# Editing a minibinder against an ArsR family regulator

The target was an ArsR family transcriptional regulator from Bacillales.

Target sequence: MTKDMCEVTYIHEDKVNRAKKDLAKQNPMDVAKVFKALSDDTRVKIAYVLSLEGELCVCDVANIIESSTATASHHLRLLKNLGIAKYRKEGKVVYYSLDDEHVKQLVEKAFLYQREVASIG

Starting binder sequence: DLSEEEEALEDMYLEELEAYAKQGKAAAYVKRFLREQARLAEEGDDDDIKLVLQEVLIFARAYEKFLAQ

Predicted complex (target, then binder):
Amino acid sequence: MTKDMCEVTYIHEDKVNRAKKDLAKQNPMDVAKVFKALSDDTRVKIAYVLSLEGELCVCDVANIIESSTATASHHLRLLKNLGIAKYRKEGKVVYYSLDDEHVKQLVEKAFLYQREVASIG
Amino acid sequence: DLSEEEEALEDMYLEELEAYAKQGKAAAYVKRFLREQARLAEEGDDDDIKLVLQEVLIFARAYEKFLAQ
């Protein structure tokens, strides 16, 4: 491999320094976890139906996605551990929902974008 | 100590074990659960494997309660 540094005769120093400053204020590792959570078609389906219904128990999710309760539980818990879903217990039943309105809007915009791309094709 | 989430999942599995047992299908249900967990671990990454291990333990607790009844 050649050297890791780009040989450049011209660098836009103001853009580079501003971008470095802005990036230092961000948490890209946490953002990457969100995209990991949504990088599976089953989890995307689950996130979408949670955005529509607000909250669902494991059994209802399993029925909607036509899976076993164990498979639904796995994906719901993964969404929770990756930071895009949360749970509450009521009696013996646990209900899952999207963590906040920002996550809900992200999911909804992803589906809207997909429809716009498909309509062009 | 189980979290509230884990307690609810344990109860869910116990209820499913009881329902399948009434049909004479408890053993088949257990085999299916284990095959699904194996598949999730094989196709997943470390995050999936960690969940598989936790879910198997939750299921085992439900199964112990099922056998004790």

All structures and outcomes here were computed predictions, not measurements.

## Step 1: D47A

In this model, D47A appeared to leave the binder worse at binding, so the starting design remained the reference. In the binder's third helix, D47 had formed a salt bridge with target K36. Alanine only grazed target L78, and the missing charge pair probably explained the loss.

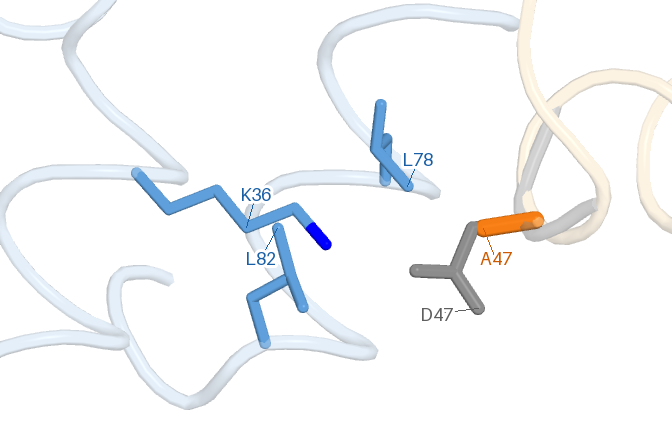
D47A with target K36, L78 and L82; close-ups show old side chains in gray, new ones in orange and target residues in blue. In every panel, a dashed line is a polar contact in that particular model; the text follows the consensus of the predictions, so the two can differ.

## Step 2: S3W and A8Q

Once S3W and A8Q were made, the predicted interaction was undermined. Near the binder's N-terminus, serine had brushed target Y87, while tryptophan found no lasting partner. In the first helix, glutamine extended alanine's contact with target V94 to V93 and hydrogen-bonded to the V94 backbone. Despite other gains, binder E5 and E16 lost packing, and neither edit could be blamed alone.

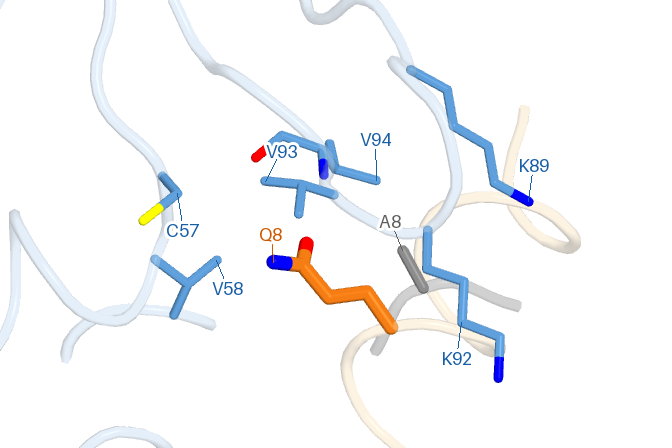
A8Q with target K89, K92, V93 and V94.

## Step 3: M12F and E15D

M12F with E15D, both in the first helix, was predicted to hurt binding. Methionine had rested against target V58, C59 and T69; the stiffer phenylalanine ring lost V58, and binder E16 let go of T69. Aspartate gained a salt bridge to target K92 that glutamate had lacked, but this apparently did not compensate.

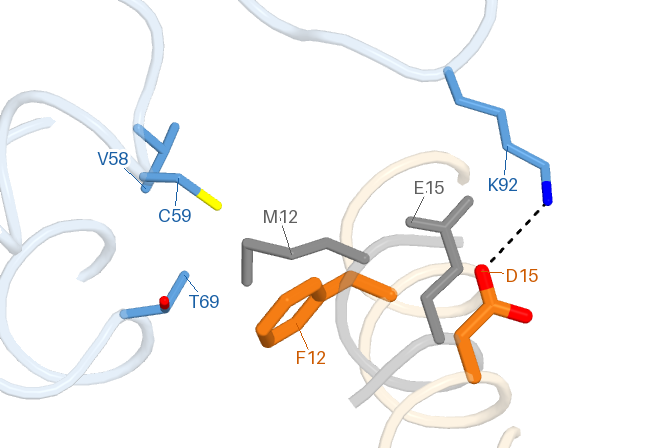
M12F and E15D with target V58, C59, T69 and K92.

## Step 4: A8Q and E36R

With A8Q and E36R, modelled binding came out far weaker than for the reference. Glutamine again reached target V93 and V94. In the second helix, arginine touched target S68 without glutamate's hydrogen bond, and binder M12 and Y13 lost contacts. A positive charge may have suited this lysine- and arginine-rich surface poorly, though E36R was not tested alone.

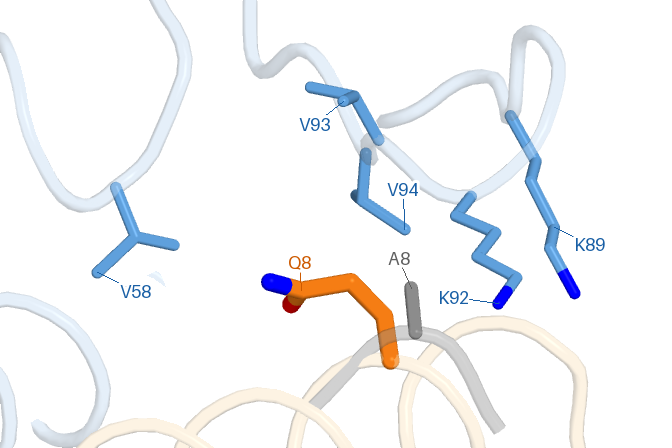
A8Q with target V58, K89, V93 and V94.

## Step 5: E5Q and A8I

In silico, E5Q with A8I lowered affinity sharply. From the first helix, E5 had formed salt bridges with target R77 and K80. Neutral glutamine lost both, keeping only contact with target Y87 and a hydrogen bond to Y96. Isoleucine touched target K89 as well as V94, but binder E7 lost its bridge to K89. The lost charge pairs were a plausible cause.

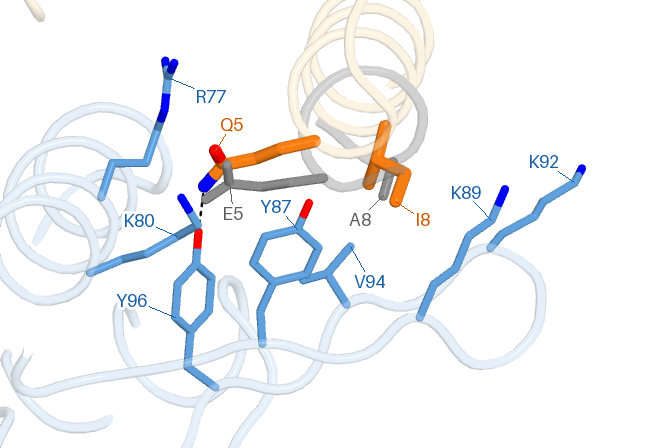
E5Q and A8I with target R77, K80, Y87, K89, V94 and Y96.

## Step 6: L9I and L51V

In this model, L9I with L51V appeared to improve binding, and both were carried into the new reference. Isoleucine lay against target R77, as leucine had. In the third helix, the shorter valine kept target H74 and L78 but released R77. It may have eased crowding there, although the contacts did not explain the gain or separate the edits.

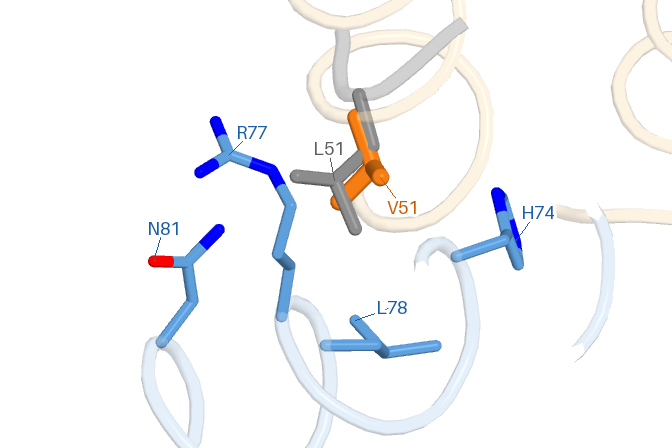
L51V with target H74, R77, L78 and N81.

## Step 7: D48W

Once D48W was made, the predicted interaction was severely undermined. Aspartate in the third helix had touched and hydrogen-bonded to target H74. Tryptophan spread across target H74, H75 and L78 but gave up that bond. Broader contact seemed a poor substitute for a well-placed carboxylate.

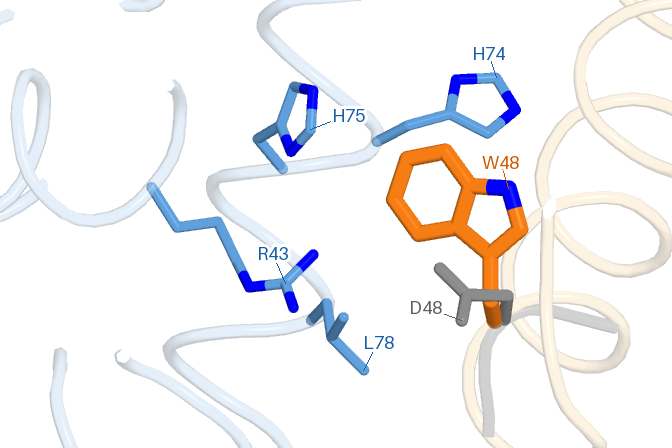
D48W with target R43, H74, H75 and L78.

## Step 8: S3T

S3T neither helped nor hurt predicted binding, so the reference stood. Both small hydroxyl side chains merely skimmed target Y87 from the binder's N-terminal loop.

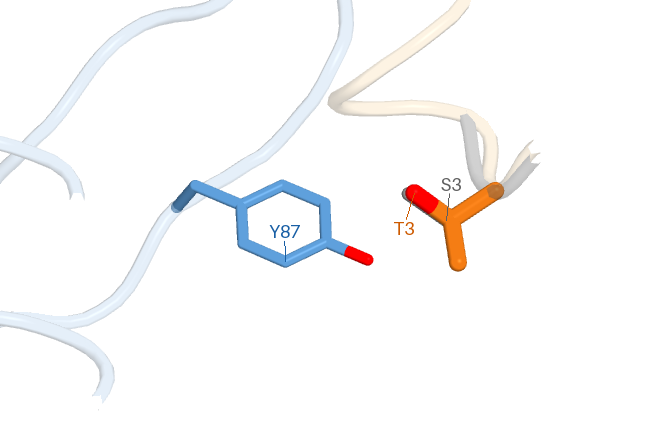
S3T with target Y87.

## Step 9: D11P and E16A

With D11P and E16A, computed binding came out much weaker. Proline lost aspartate's faint contact with target K92, and alanine lost glutamate's hydrogen bond and packing with target T69. Proline also lacks the backbone NH that a helix needs, so either edit could have harmed the first helix's fit.

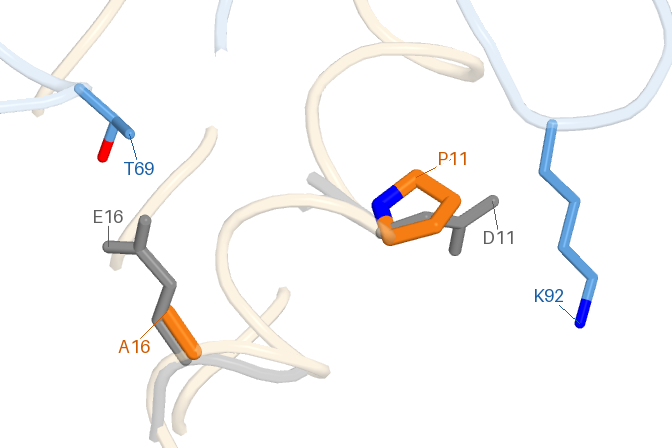
D11P and E16A with target T69 and K92.

## Step 10: Y13N

In silico, Y13N lowered affinity greatly. Tyrosine in the first helix had covered target A70, a small nonpolar patch suited to a ring. The variant could not be placed reliably on the target, so its contacts were unknown and any explanation remained tentative.

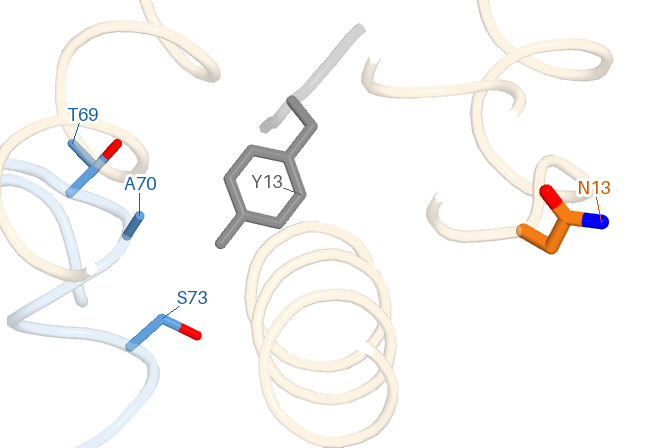
Y13N laid onto the earlier design's pose, with target T69, A70 and S73.

## Step 11: S3T and M12L

In this model, S3T with M12L left binding no better or worse, and neither was kept. Threonine again skimmed target Y87. Leucine gave up methionine's contact with target T69 but held V58 and C59. Phenylalanine had lost V58 in step 3, hinting that this valine was the more useful partner.

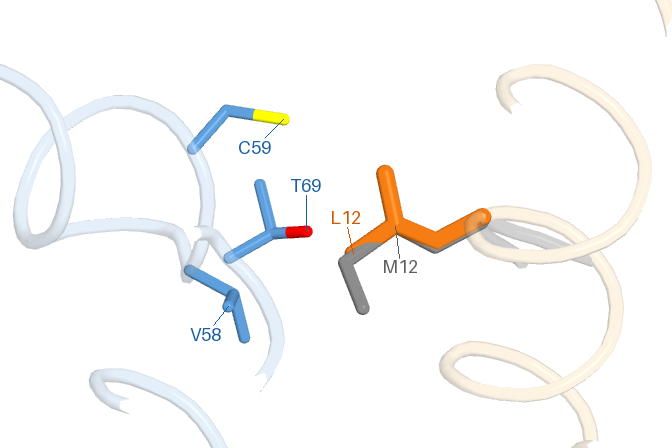
M12L with target V58, C59 and T69.

## Step 12: L40A and E55A

Once L40A and E55A were made, the predicted interaction weakened. In the second helix, alanine scarcely reached target H74, which leucine had covered. In the third, losing glutamate removed a hydrogen bond to target S73 and a salt bridge to R77. Binder E5 and E6 also lost their bridges to R77, so the cost may have been shared widely.

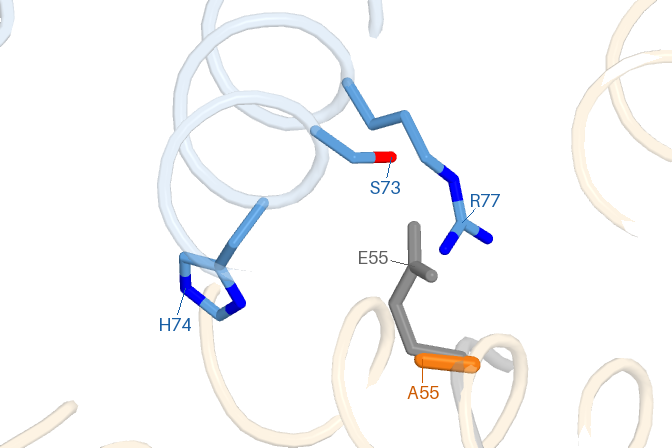
E55A with target S73, H74 and R77.

## Step 13: L40K

L40K was predicted to hurt binding. Lysine kept leucine's contact with target H74 and added a hydrogen bond to T71, but binder D48 no longer nestled against H74. The new positive charge may have disturbed that arrangement.

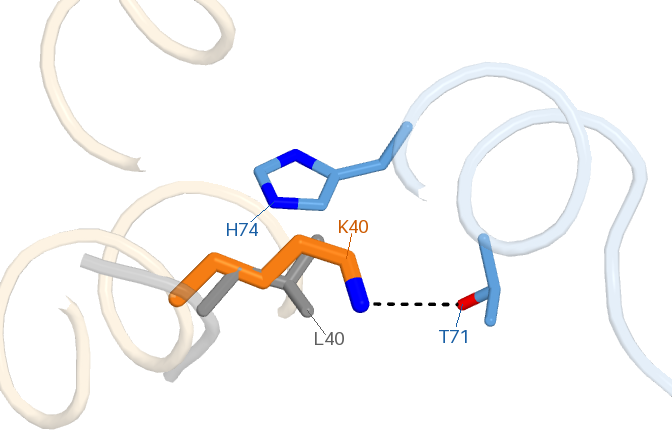
L40K with target T71 and H74.

## Step 14: L40N and D48S

With L40N and D48S, modelled binding came out far weaker. Asparagine still touched target H74, whereas serine lost aspartate's hydrogen bond and only grazed H74 and L78. Alongside step 7, this suggested a need for aspartate, although L40N could have contributed.

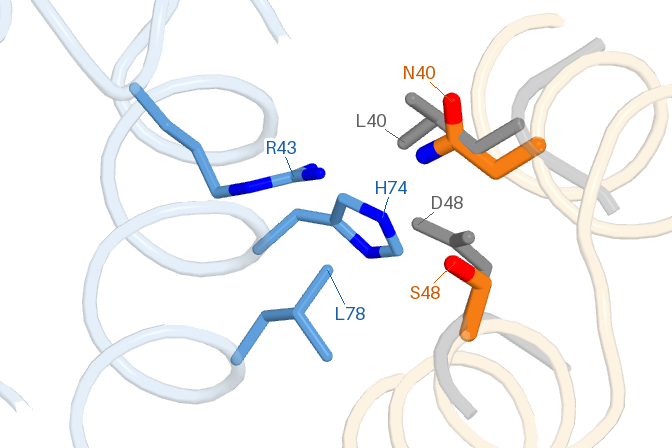
L40N and D48S with target R43, H74 and L78.

## Step 15: D45G and E55L

In silico, D45G with E55L lowered affinity. Glycine removed the salt bridge from a binder loop to target K36. Leucine leaned on target H74 and R77 but could not replace glutamate's bonds to S73 and R77. New hydrogen bonds elsewhere apparently did not make up for two lost charges.

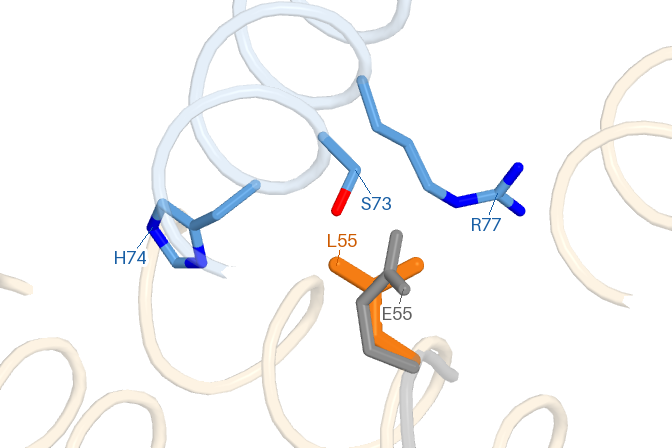
E55L with target S73, H74 and R77.

## Step 16: Q54E

In this model, Q54E appeared to improve binding, and it joined the reference. Glutamine in the third helix had hydrogen-bonded to target R77; glutamate, nearly identical in shape, formed a salt bridge instead. No other contact changed, making the added charge the likely reason.

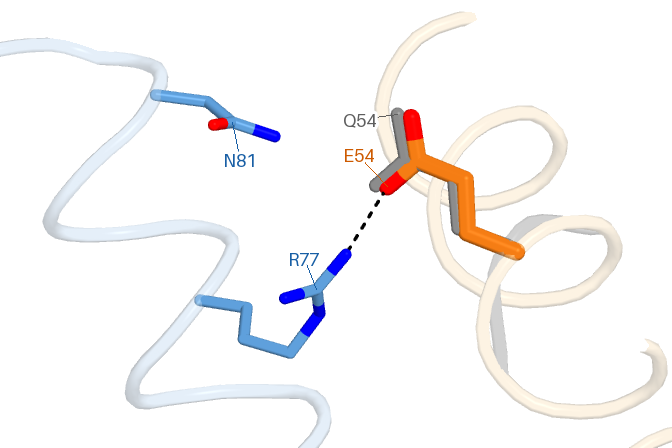
Q54E with target R77 and N81.

## Step 17: L40H

Once L40H was made, the predicted interaction was preserved, and the reference kept leucine. Histidine maintained contact with target H74 and added T71. Unlike lysine, it is usually uncharged, which may explain why it was tolerated.

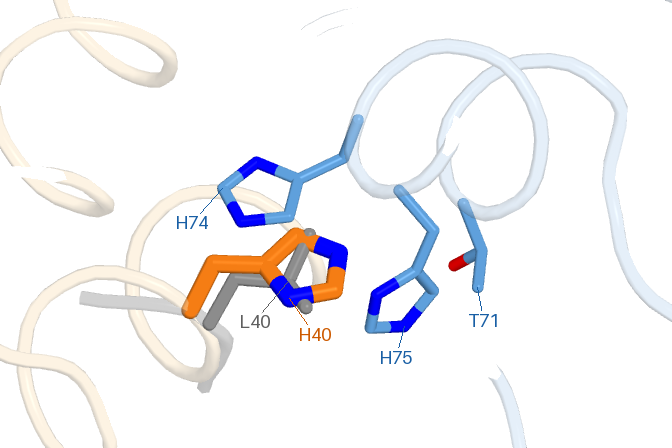
L40H with target T71, H74 and H75.

## Step 18: S3T

S3T neither helped nor hurt computed binding and was not kept. Like serine, threonine stayed at the fringe of target Y87.

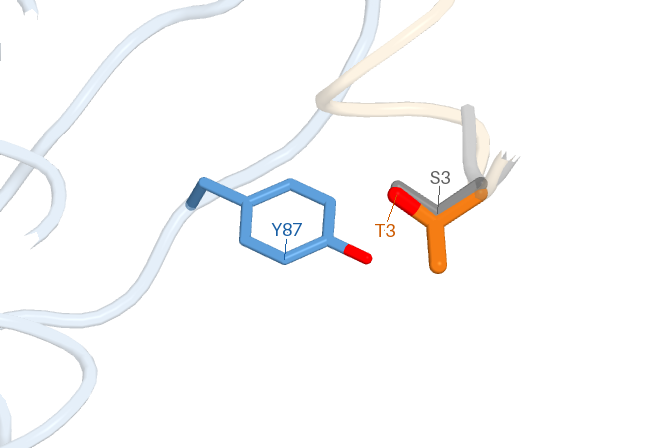
S3T with target Y87.

## The resulting design

The best design carried L9I, L51V and Q54E. It was predicted to bind better than the starting design, with a confidently modelled interface.

Final sequence: DLSEEEEAIEDMYLEELEAYAKQGKAAAYVKRFLREQARLAEEGDDDDIKVVLEEVLIFARAYEKFLAQ

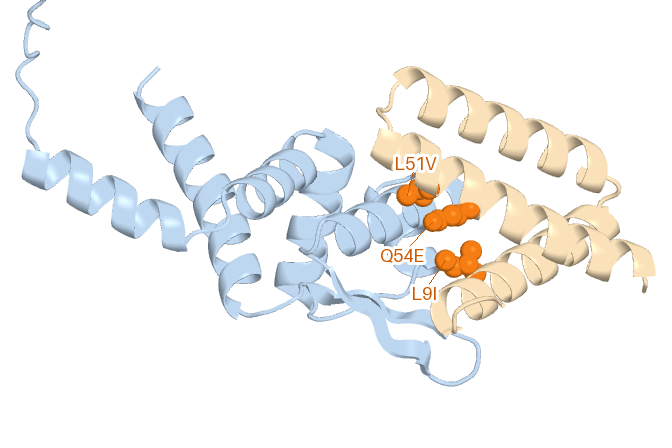
The final complex, with the target in pale blue, the binder in pale orange and side chains that differ from the start as orange spheres.

## What this target wants from a binder

The predictions favored acidic side chains facing the target's basic ones. Binder E5, E6, E54 and E55 surrounded target R77, with E5 also reaching K80, while binder D45 and D47 paired with target K36. Single edits supported D47 and E54 most directly. The predictions also favored binder D48 bonding to target H74 and, less certainly, binder E16 and E36 bonding to target T69 and S68.

For packing, they favored binder Y13 over target A70, methionine or leucine at binder position 12 against target V58 and C59, and leucine or histidine at binder position 40 beside target H74. Binder I9 and V51 were favored as a pair, while position 3 accepted serine or threonine.

They argued against removing interface carboxylates, placing lysine at binder position 40 or trading D48 for a bulky ring. Evidence against arginine at 36, proline at 11 and larger residues at 8 came only from combined edits. Extra contacts alone were a poor guide to predicted binding.